Student: What surface does the binder cover on this target, a YCII-related domain-containing protein from Streptomyces? The binder is an antibody Fv, and these are the sequences.

Target: MLHLLFLHYVGSEQDASPFVEGHVAYLEQHHRDGTFLVSGQTVPAAIGGAIIAHGVDRGTIEQITEQDPFVAHGVAKYTITTITPGRVHASLADVLSV

Starting design: VH: QVQLVQSGSELKKPGASVRISCKASGYTFTDYDMNWVRQAPGQGLEWMGWIDAYTGETTYAQAFTGRFVFSLDTSVNTAYLQINSLEAGDTAVYYCARLPLFFFLPEDYWGQGTLVTVSS VL: QSALTQPPSASGSPGQSVTISCTGTSSDVGSGVLISWYQQHPGSAPKLIIYENRKRPSGVPDRFSGSKSGNTASLTVSGLQAEDEADYYCSSVGLDRTAVFGGGTKLTVL

Structure prediction before any mutation:
């Protein structure tokens, strides 16, 4: 399963500023364990951030998003869209275990 | 390779206007904000604001909310800074820059700077 | 207009270490805020040398290091070389993509 995670600020972006270092550490942790394949700023940047995740079920990815310091402190939340990969480029086949 | 190439130096009188261009290459122009930064002679860097190259939306630092106007021509991958009603205090080097977004992309790119001199 | 305070100058001899400070409020530098450092040689545009408090972009020598404690960020330049003589600026960029630069520090290599 592949999960598309879209991060949205609840209030002002300034409310999230105290938790930015924790948020970066959270992203780095899940890049290291292989759950987060890509994380990035949206275009346009005002929409927020996005993450491509894999290797866990829907319930597990929901728990992982709740560990984000932004979510834990109530300054952001995720919208999660889960897909079953249909077509996969050959360069990603090993990464996605397909 | 990302490049930001600015227009040449300008010598102007008080009350005139100037327009500085910043032509981008080596990346998708509409994907990133274009920032403007001022540096008066012998002084530090001042962030002036940005223009969102995708939406055309602008944000100006408080000190730059009047006579300074950011614009784009996306057909030629170019950002512009226009300074109206020039004052002697506008004498500075003006940079365009693609600054790192604080938690995703750590890269910066700067134009070579454009000297604007305002003297009577 | 800068909310980030740096000493106006610093100096050291070749081979020594120099530390440049960048001090603000808890909202400018404190817990959760990420600091960048830029180097600027005379006549040239600034160049990023530290991001996210302590990380180095590709191509920046490891003798440049960054740290942050409380409301103070620090840039340390070890093994000073003549080419390290430049102006150094700390900076932060908010989540709203607004930026602040420190006042700058002129580093002289004696």
């Amino acid at each position: 399963m592949l999960h598309l995670l879209f991060l949205h600020y609840v209030g002002s972006e300034q409310d999230a500023s105290p938790f930015v270092e924790g948020h970066v550490a959270y992203l780095e942790q899940h890049h290291r364990d292989g759950t987060f394949l890509v994380s990035g700023q949206t275009v346009p940047a005002a929409i927020g951030g996005a993450i491509i995740a894999h290797g866990v079920d829907r319930g597990t990815i929901e728990q992982i998003t709740e560990q984000d310091p932004f979510v834990a402190h109530g300054v952001a939340k995720y919208t999660i869209t889960t897909i079953t990969p249909g077509r996969v480029h050959a360069s990603l086949a090993d990464v996605l275990s397909v | 390779q990302v490049q930001l190439v600015q227009s040449g130096s300008e010598l102007k009188k008080p009350g005139a206007s100037v327009r500085i261009s910043c032509k981008a290459s080596g990346y998708t122009f509409t994907d990133y904000d274009m920032n403007w930064v001022r540096q008066a002679p012998g002084q530090g860097l001042e962030w002036m604001g940005w223009i969102d190259a995708y939406t055309g939306e602008t944000t100006y630092a408080q000190a730059f909310t009047g006579r300074f106007v950011f614009s784009l021509d996306t057909s030629v991958n170019t950002a512009y800074l226009q300074i109206n009603s020039l004052e002697a205090g506008d004498t500075a080097v003006y940079y365009c820059a693609r600054l790192p977004l604080f938690f995703f992309l750590p890269e910066d790119y700067w134009g070579q700077g454009t000297l604007v001199t305002v003297s009577s | 207009q800068s909310a980030l305070t740096q000493p106006p100058s610093a100096s050291g001899s070749p081979g020594q270490s120099v530390t440049i400070s960048c001090t603000g409020t808890s909202s400018d530098v404190g817990s959760g805020v990420l600091i960048s450092w830029y180097q600027q040689h005379p006549g040239s545009a600034p160049k990023l040398i530290i991001y996210e408090n302590r990380k180095r972009p590709s191509g920046v020598p490891d003798r440049f290091s960054g740290s942050k404690s409380g409301n103070t960020a620090s840039l340390t330049v070890s093994g000073l070389q003549a080419e390290d003589e430049a102006d150094y600026y700390c900076s932060s960029v908010g989540l709203d993509r607004t930026a602040v630069f420190g006042g700058g520090t002129k580093l002289t290599v004696l």

Tutor: It covers a patch of helices, strands and loops. VH meets the strand S39 to Q41, the loop at V43 and P44, and helix residues V20 and H23. VL lies mainly along the helical stretch from E13 to E28. Binder residues are marked VH or VL, unmarked ones are the target's, and numbering is sequential along each chain. Every structure and outcome here comes from computation, with nothing measured.

Student: In the model, do VL G32L, L34P and D96N together tighten or loosen the complex?

Tutor: They loosen it greatly, so the starting design stays. In CDR-L1, VL G32 hydrogen-bonds to E21 through its backbone and VL L34 rests against V20 and E21, while VL D96 grazes E13 and Q14. Proline could distort that loop, but the candidate has no reliable pose and no swap can be singled out.

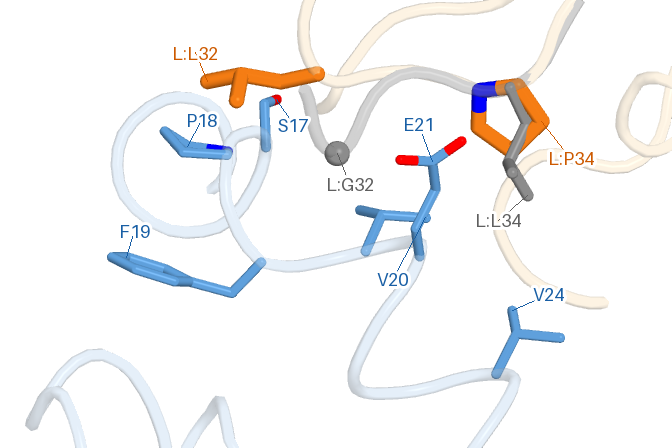
VL G32L and L34P are overlaid on the earlier pose near V20 and E21, with old side chains gray, new ones orange and target residues blue. Here and below, any dashes link polar atoms that lie close in one sampled model; the text counts only contacts that most of the models share.

Student: With VH T30E, VH D31T and VL R97L, is the predicted binding tighter or looser?

Tutor: Much looser. VH D31 lies against V43, VH T30 brushes it, and VL R97 touches A45. All three swaps alter charge, which may matter, but the model cannot place this candidate with confidence.

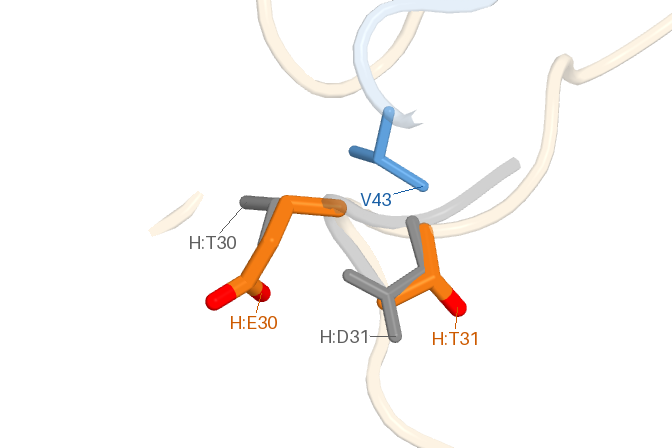
VH D31T and T30E are overlaid on the earlier pose beside V43.

Student: How does predicted affinity change with VH L101F?

Tutor: It holds steady, so the swap is not kept. In CDR-H3, the leucine hardly reaches Q41 and the larger ring settles against it. A fuller contact need not bring a gain.

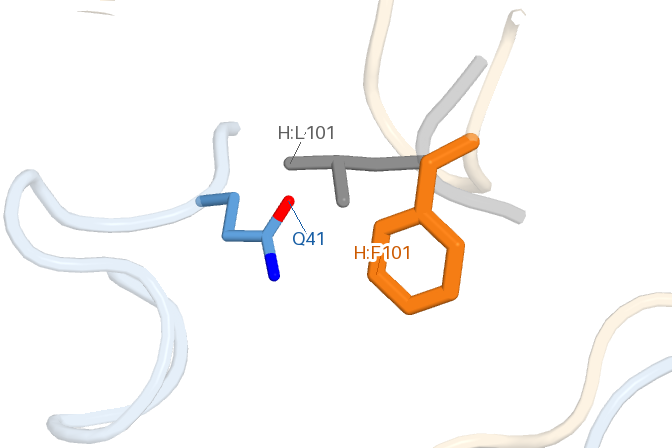
VH L101F is shown with Q41.

Student: If I drop the candidate with VH Y54M, VH F104T and VL G32S, do I miss a better binder?

Tutor: No, it is predicted to bind about the same. VH M54 keeps V43 but loses P44, and VH T104 only skims Q41 where the ring covers S39 to Q41. VL S32 gives up the backbone bonding to E21, and VL L34 loses E21 too. The contacts don't explain why this costs so little.

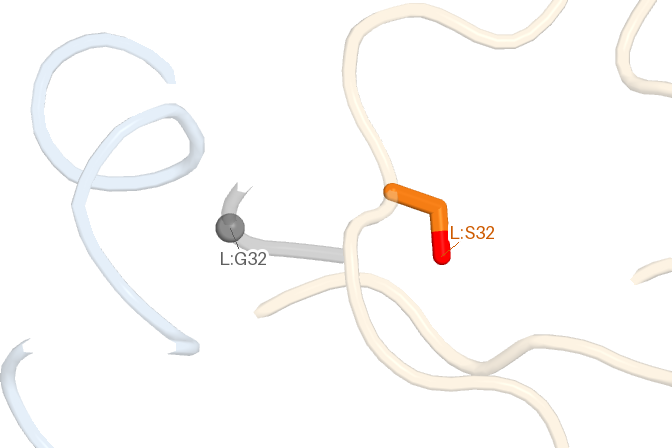
VL G32S is shown with the old binder overlaid on the new pose and no target residue near enough to draw.

Student: Does combining VH L101F, VL V33I and VL L95V hurt predicted binding?

Tutor: No, it helps, and all three carry forward in the best design so far. VH F101 meets Q41, and VL I33 makes firmer contact with S17. In CDR-L3, VL V95 keeps Y9, E13 and A16 but trades V20 for S17, while VH F102 gains F70. This candidate alone cannot divide the credit.

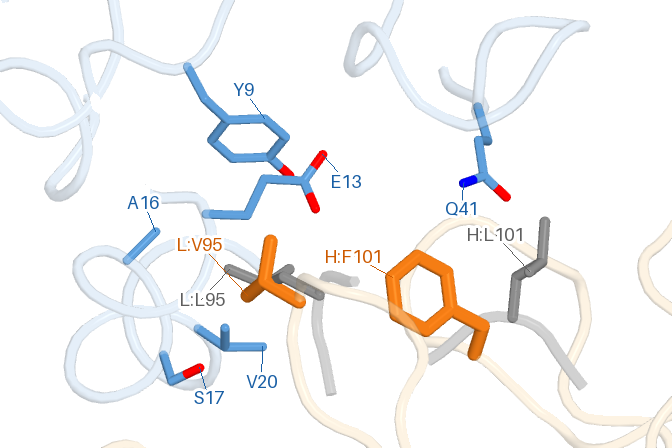
VL L95V and VH L101F are shown with Y9, E13, A16, S17, V20 and Q41.

Student: Does VL I33Y tighten or loosen the modelled complex?

Tutor: Neither, so isoleucine stays. Tyrosine keeps S17 and reaches P18 as well, which suggests room for a ring but little reward for one.

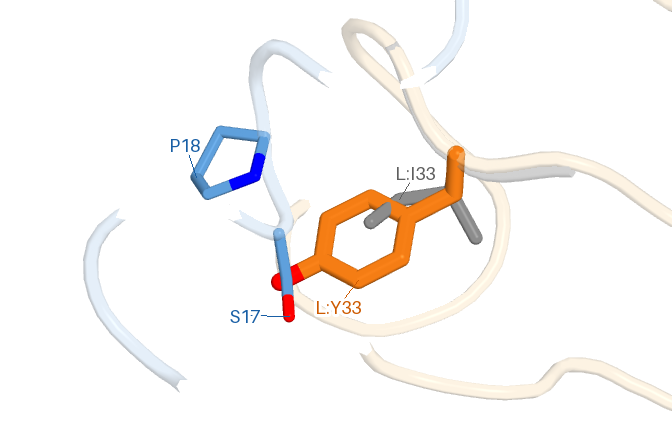
VL I33Y is shown with S17 and P18.

Student: Is VL V95L a tighter or looser predicted binder than the best design so far?

Tutor: Looser. Leucine touches V20 again in place of S17. VH F102 loses F70, and VH F103 leaves G40 and G49 for H23. This reversal isolates valine's contribution: the shorter side chain probably lets CDR-H3 seat better.

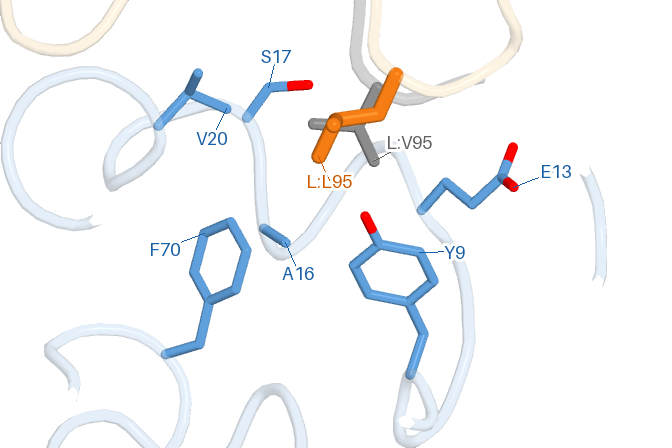
VL V95L is shown with Y9, E13, A16, S17, V20 and F70.

Student: What happens to predicted affinity with VH F103N, VL V95Y and VL D96F?

Tutor: It falls sharply. VH F103 lies on G40, Q41 and G49, VL V95 fits among Y9, E13, A16 and S17, and VL D96 touches E13. Losing the VH ring or crowding CDR-L3 could each be costly, but there is no dependable pose to check.

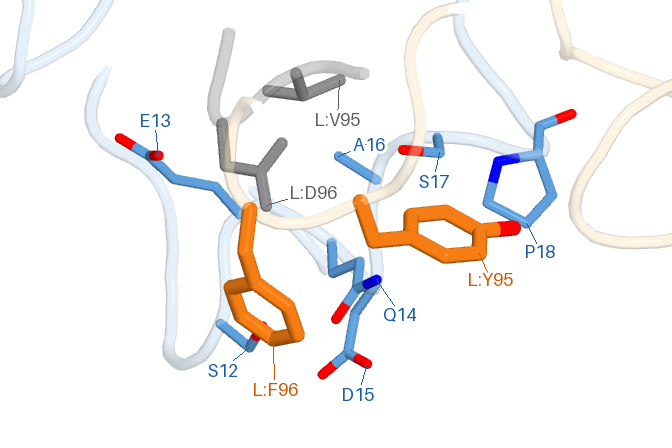
VL V95Y and D96F are overlaid on the earlier pose along S12 to P18.

Student: I'm tempted to skip VL E52L. Would I miss an improvement?

Tutor: No, predicted binding declines. VL E52 in CDR-L2 sits near E28, so removing a like charge looks attractive. Yet the leucine candidate has no trustworthy pose, and the contacts leave the loss unexplained.

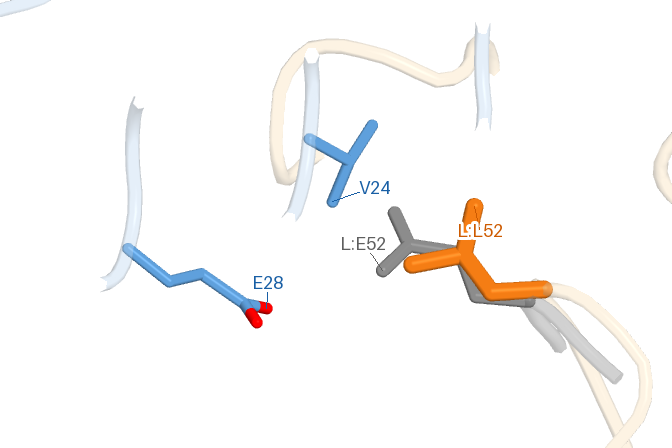
VL E52L is shown with V24 and E28.

Student: Do VL N53H and D96Y hurt binding in the model?

Tutor: Yes, badly. VL N53 hydrogen-bonds to E21 and VL D96 contacts E13. Rings may fit poorly at these acidic spots, though the pose is uncertain and either swap could be responsible.

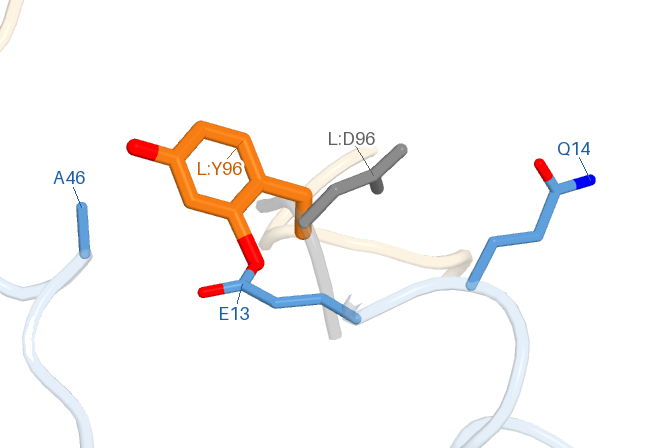
VL D96Y is shown with E13, Q14 and A46.

Student: Do VL S31V and K55W tighten or loosen the computed complex?

Tutor: They loosen it a great deal, leaving no convincing pose. VL S31 only brushes P18, whereas VL K55 forms a salt bridge with E28 that tryptophan cannot make. That is a plausible cause, but it is not isolated.

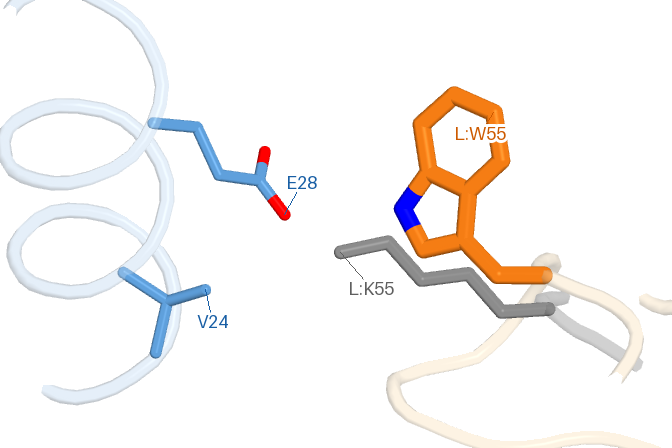
VL K55W is shown with V24 and E28.

Student: Is VH F103W predicted to bind more tightly or more loosely?

Tutor: Far more tightly, and it becomes the best design so far. Tryptophan keeps G40, Q41 and G49, extends to L27 and S39, and hydrogen-bonds to Y9. Glycines have no side chains, so a broad ring can lie close to the strand, and the indole has an NH donor that phenylalanine lacks. Both features probably contribute.

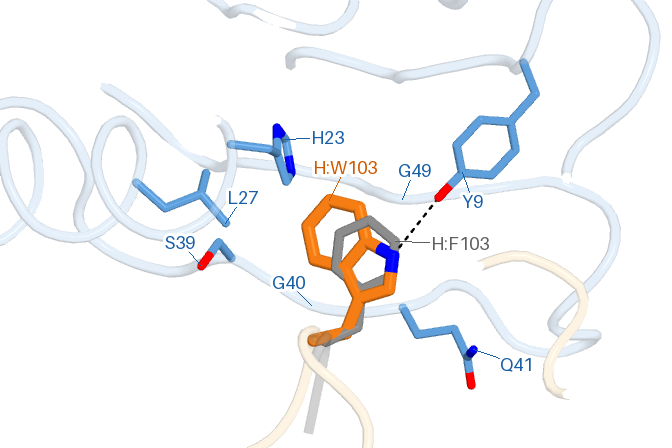
VH F103W is shown with Y9, H23, L27, S39, G40, Q41 and G49.

Student: Describe the change in predicted affinity from VH D52L, VH F102N and VL S31D.

Tutor: It drops steeply, and the pose becomes unreliable. VH D52 skims P44 and A45, and VL S31 skims P18. VH F102 nestles among V20, H23, V24 and F70, a mostly nonpolar patch that should suit asparagine poorly. It is the likeliest suspect, though all three change together.

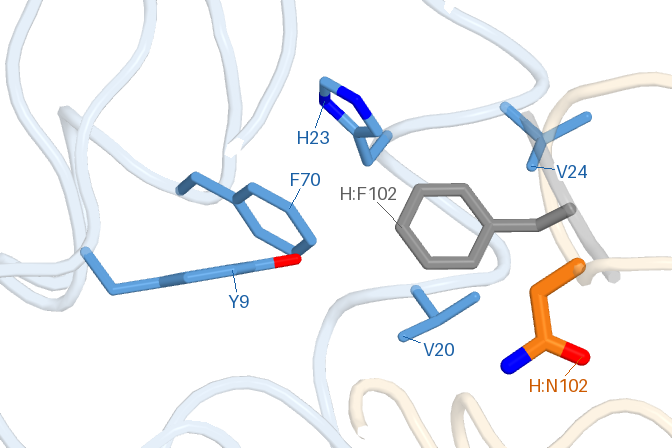
VH F102N is shown with Y9, V20, H23, V24 and F70.

Student: Would dropping the candidate with VH F104L and D108T mean missing a better binder?

Tutor: Yes, it is predicted to bind better, and both swaps carry forward. VH L104 touches Q41 as the ring does, and VH 108 has no lasting target contact either way. The gains lie elsewhere: VH W103 adds L7 and H23, and VH D31 meets V43. The loop may settle better, through either swap or both.

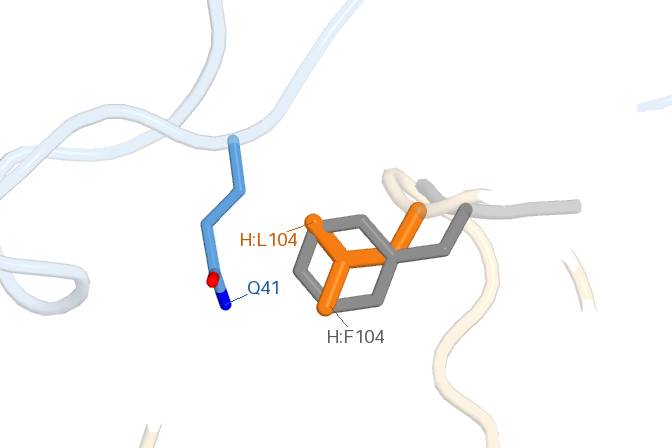
VH F104L is shown with Q41.

Student: Does VH L104I hurt predicted binding?

Tutor: Yes, so leucine stays. Isoleucine still contacts Q41, but VL D96 loses E13. The two side chains are the same size, so shape presumably matters in this design, though the contacts don't show how.

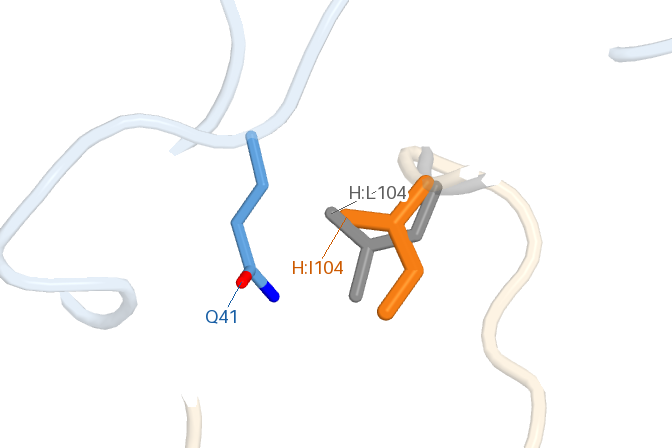
VH L104I is shown with Q41.

Student: Does VH T30N tighten or loosen the modelled complex?

Tutor: Neither, and it is not kept. Threonine and asparagine both only graze V43 from CDR-H1.

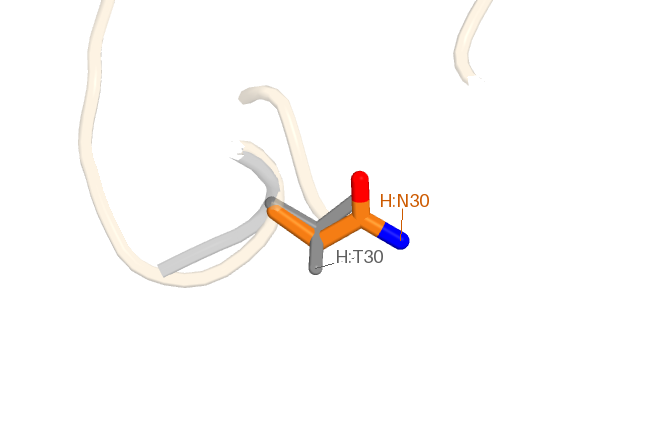
VH T30N is shown with no target residue near enough to draw.

Student: Is VH T30I tighter or looser in the predictions?

Tutor: About the same, so threonine stays. Isoleucine also just grazes V43, which suggests this position is too peripheral for a nonpolar side chain to help.

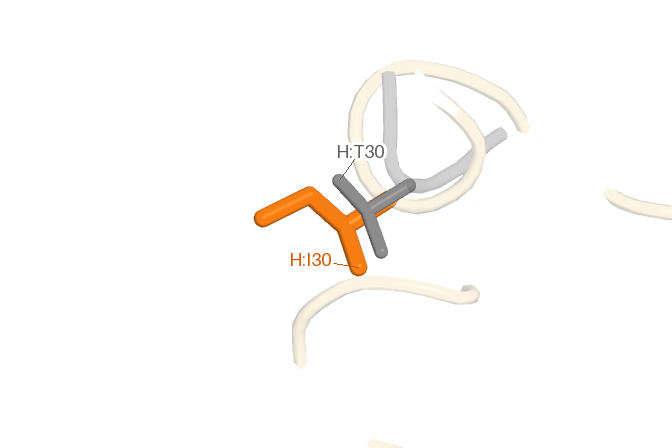
VH T30I is shown with no target residue close enough to appear.

Student: How does predicted affinity respond to VL I33V with G94T?

Tutor: It holds steady, and neither is kept. VL V33 retains S17. VL G94 brushes S17, whereas VL T94 hydrogen-bonds to Q14, but VL V95 loses its backbone bond to S17. The gain and loss may cancel.

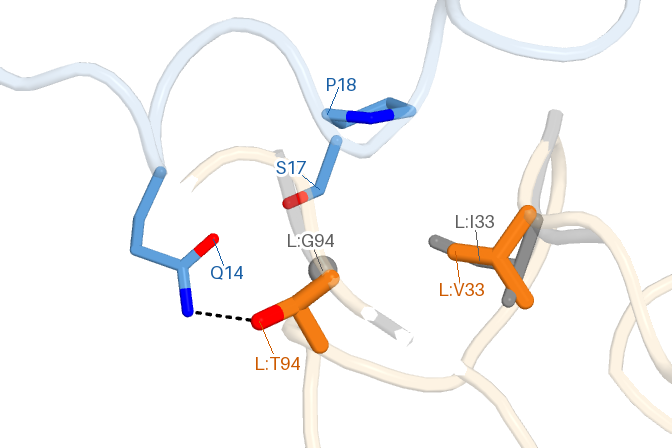
VL I33V and G94T are shown with Q14, S17 and P18.

Student: Which design is best overall?

Tutor: The one carrying VH L101F, F103W, F104L and D108T with VL V33I and L95V. It is predicted to bind far better than the start, with a confidently modelled interface.

Final design: VH: QVQLVQSGSELKKPGASVRISCKASGYTFTDYDMNWVRQAPGQGLEWMGWIDAYTGETTYAQAFTGRFVFSLDTSVNTAYLQINSLEAGDTAVYYCARLPFFWLLPETYWGQGTLVTVSS VL: QSALTQPPSASGSPGQSVTISCTGTSSDVGSGILISWYQQHPGSAPKLIIYENRKRPSGVPDRFSGSKSGNTASLTVSGLQAEDEADYYCSSVGVDRTAVFGGGTKLTVL

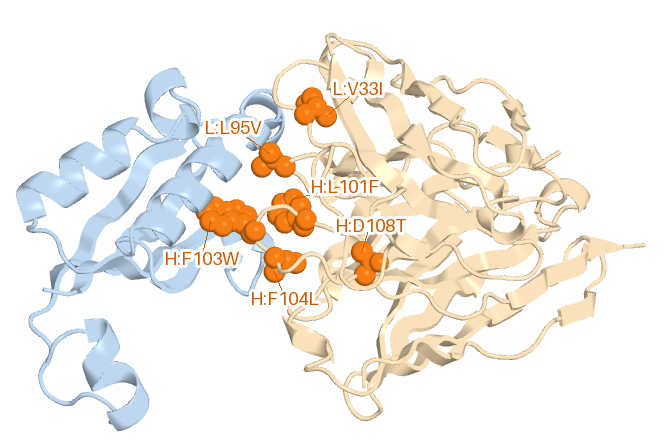
The whole final complex is shown with the target pale blue, the binder pale orange and side chains that differ from the start as orange spheres.

Student: What does this target want from a binder?

Tutor: Above all, the predictions favor tryptophan at VH 103, lying against G40, Q41 and G49 and hydrogen-bonding to Y9. They prefer valine to leucine at VL 95 and leucine to isoleucine at VH 104. The best design also keeps phenylalanine at VH 102 against V20, H23, V24 and F70, and meets the acidic helix with VL N53 and R54 at E21 and VL K55 at E28, though none of these is tested alone. VH 30, VH 101 and VL 33 show little preference among the single swaps tried.

The predictions argue against leucine at VL 52, despite the nearby like charge. With less certainty, because these come from combined swaps, they discourage asparagine at VH 102 or 103, proline at VL 34, and rings at VL 53, 55, 95 or 96.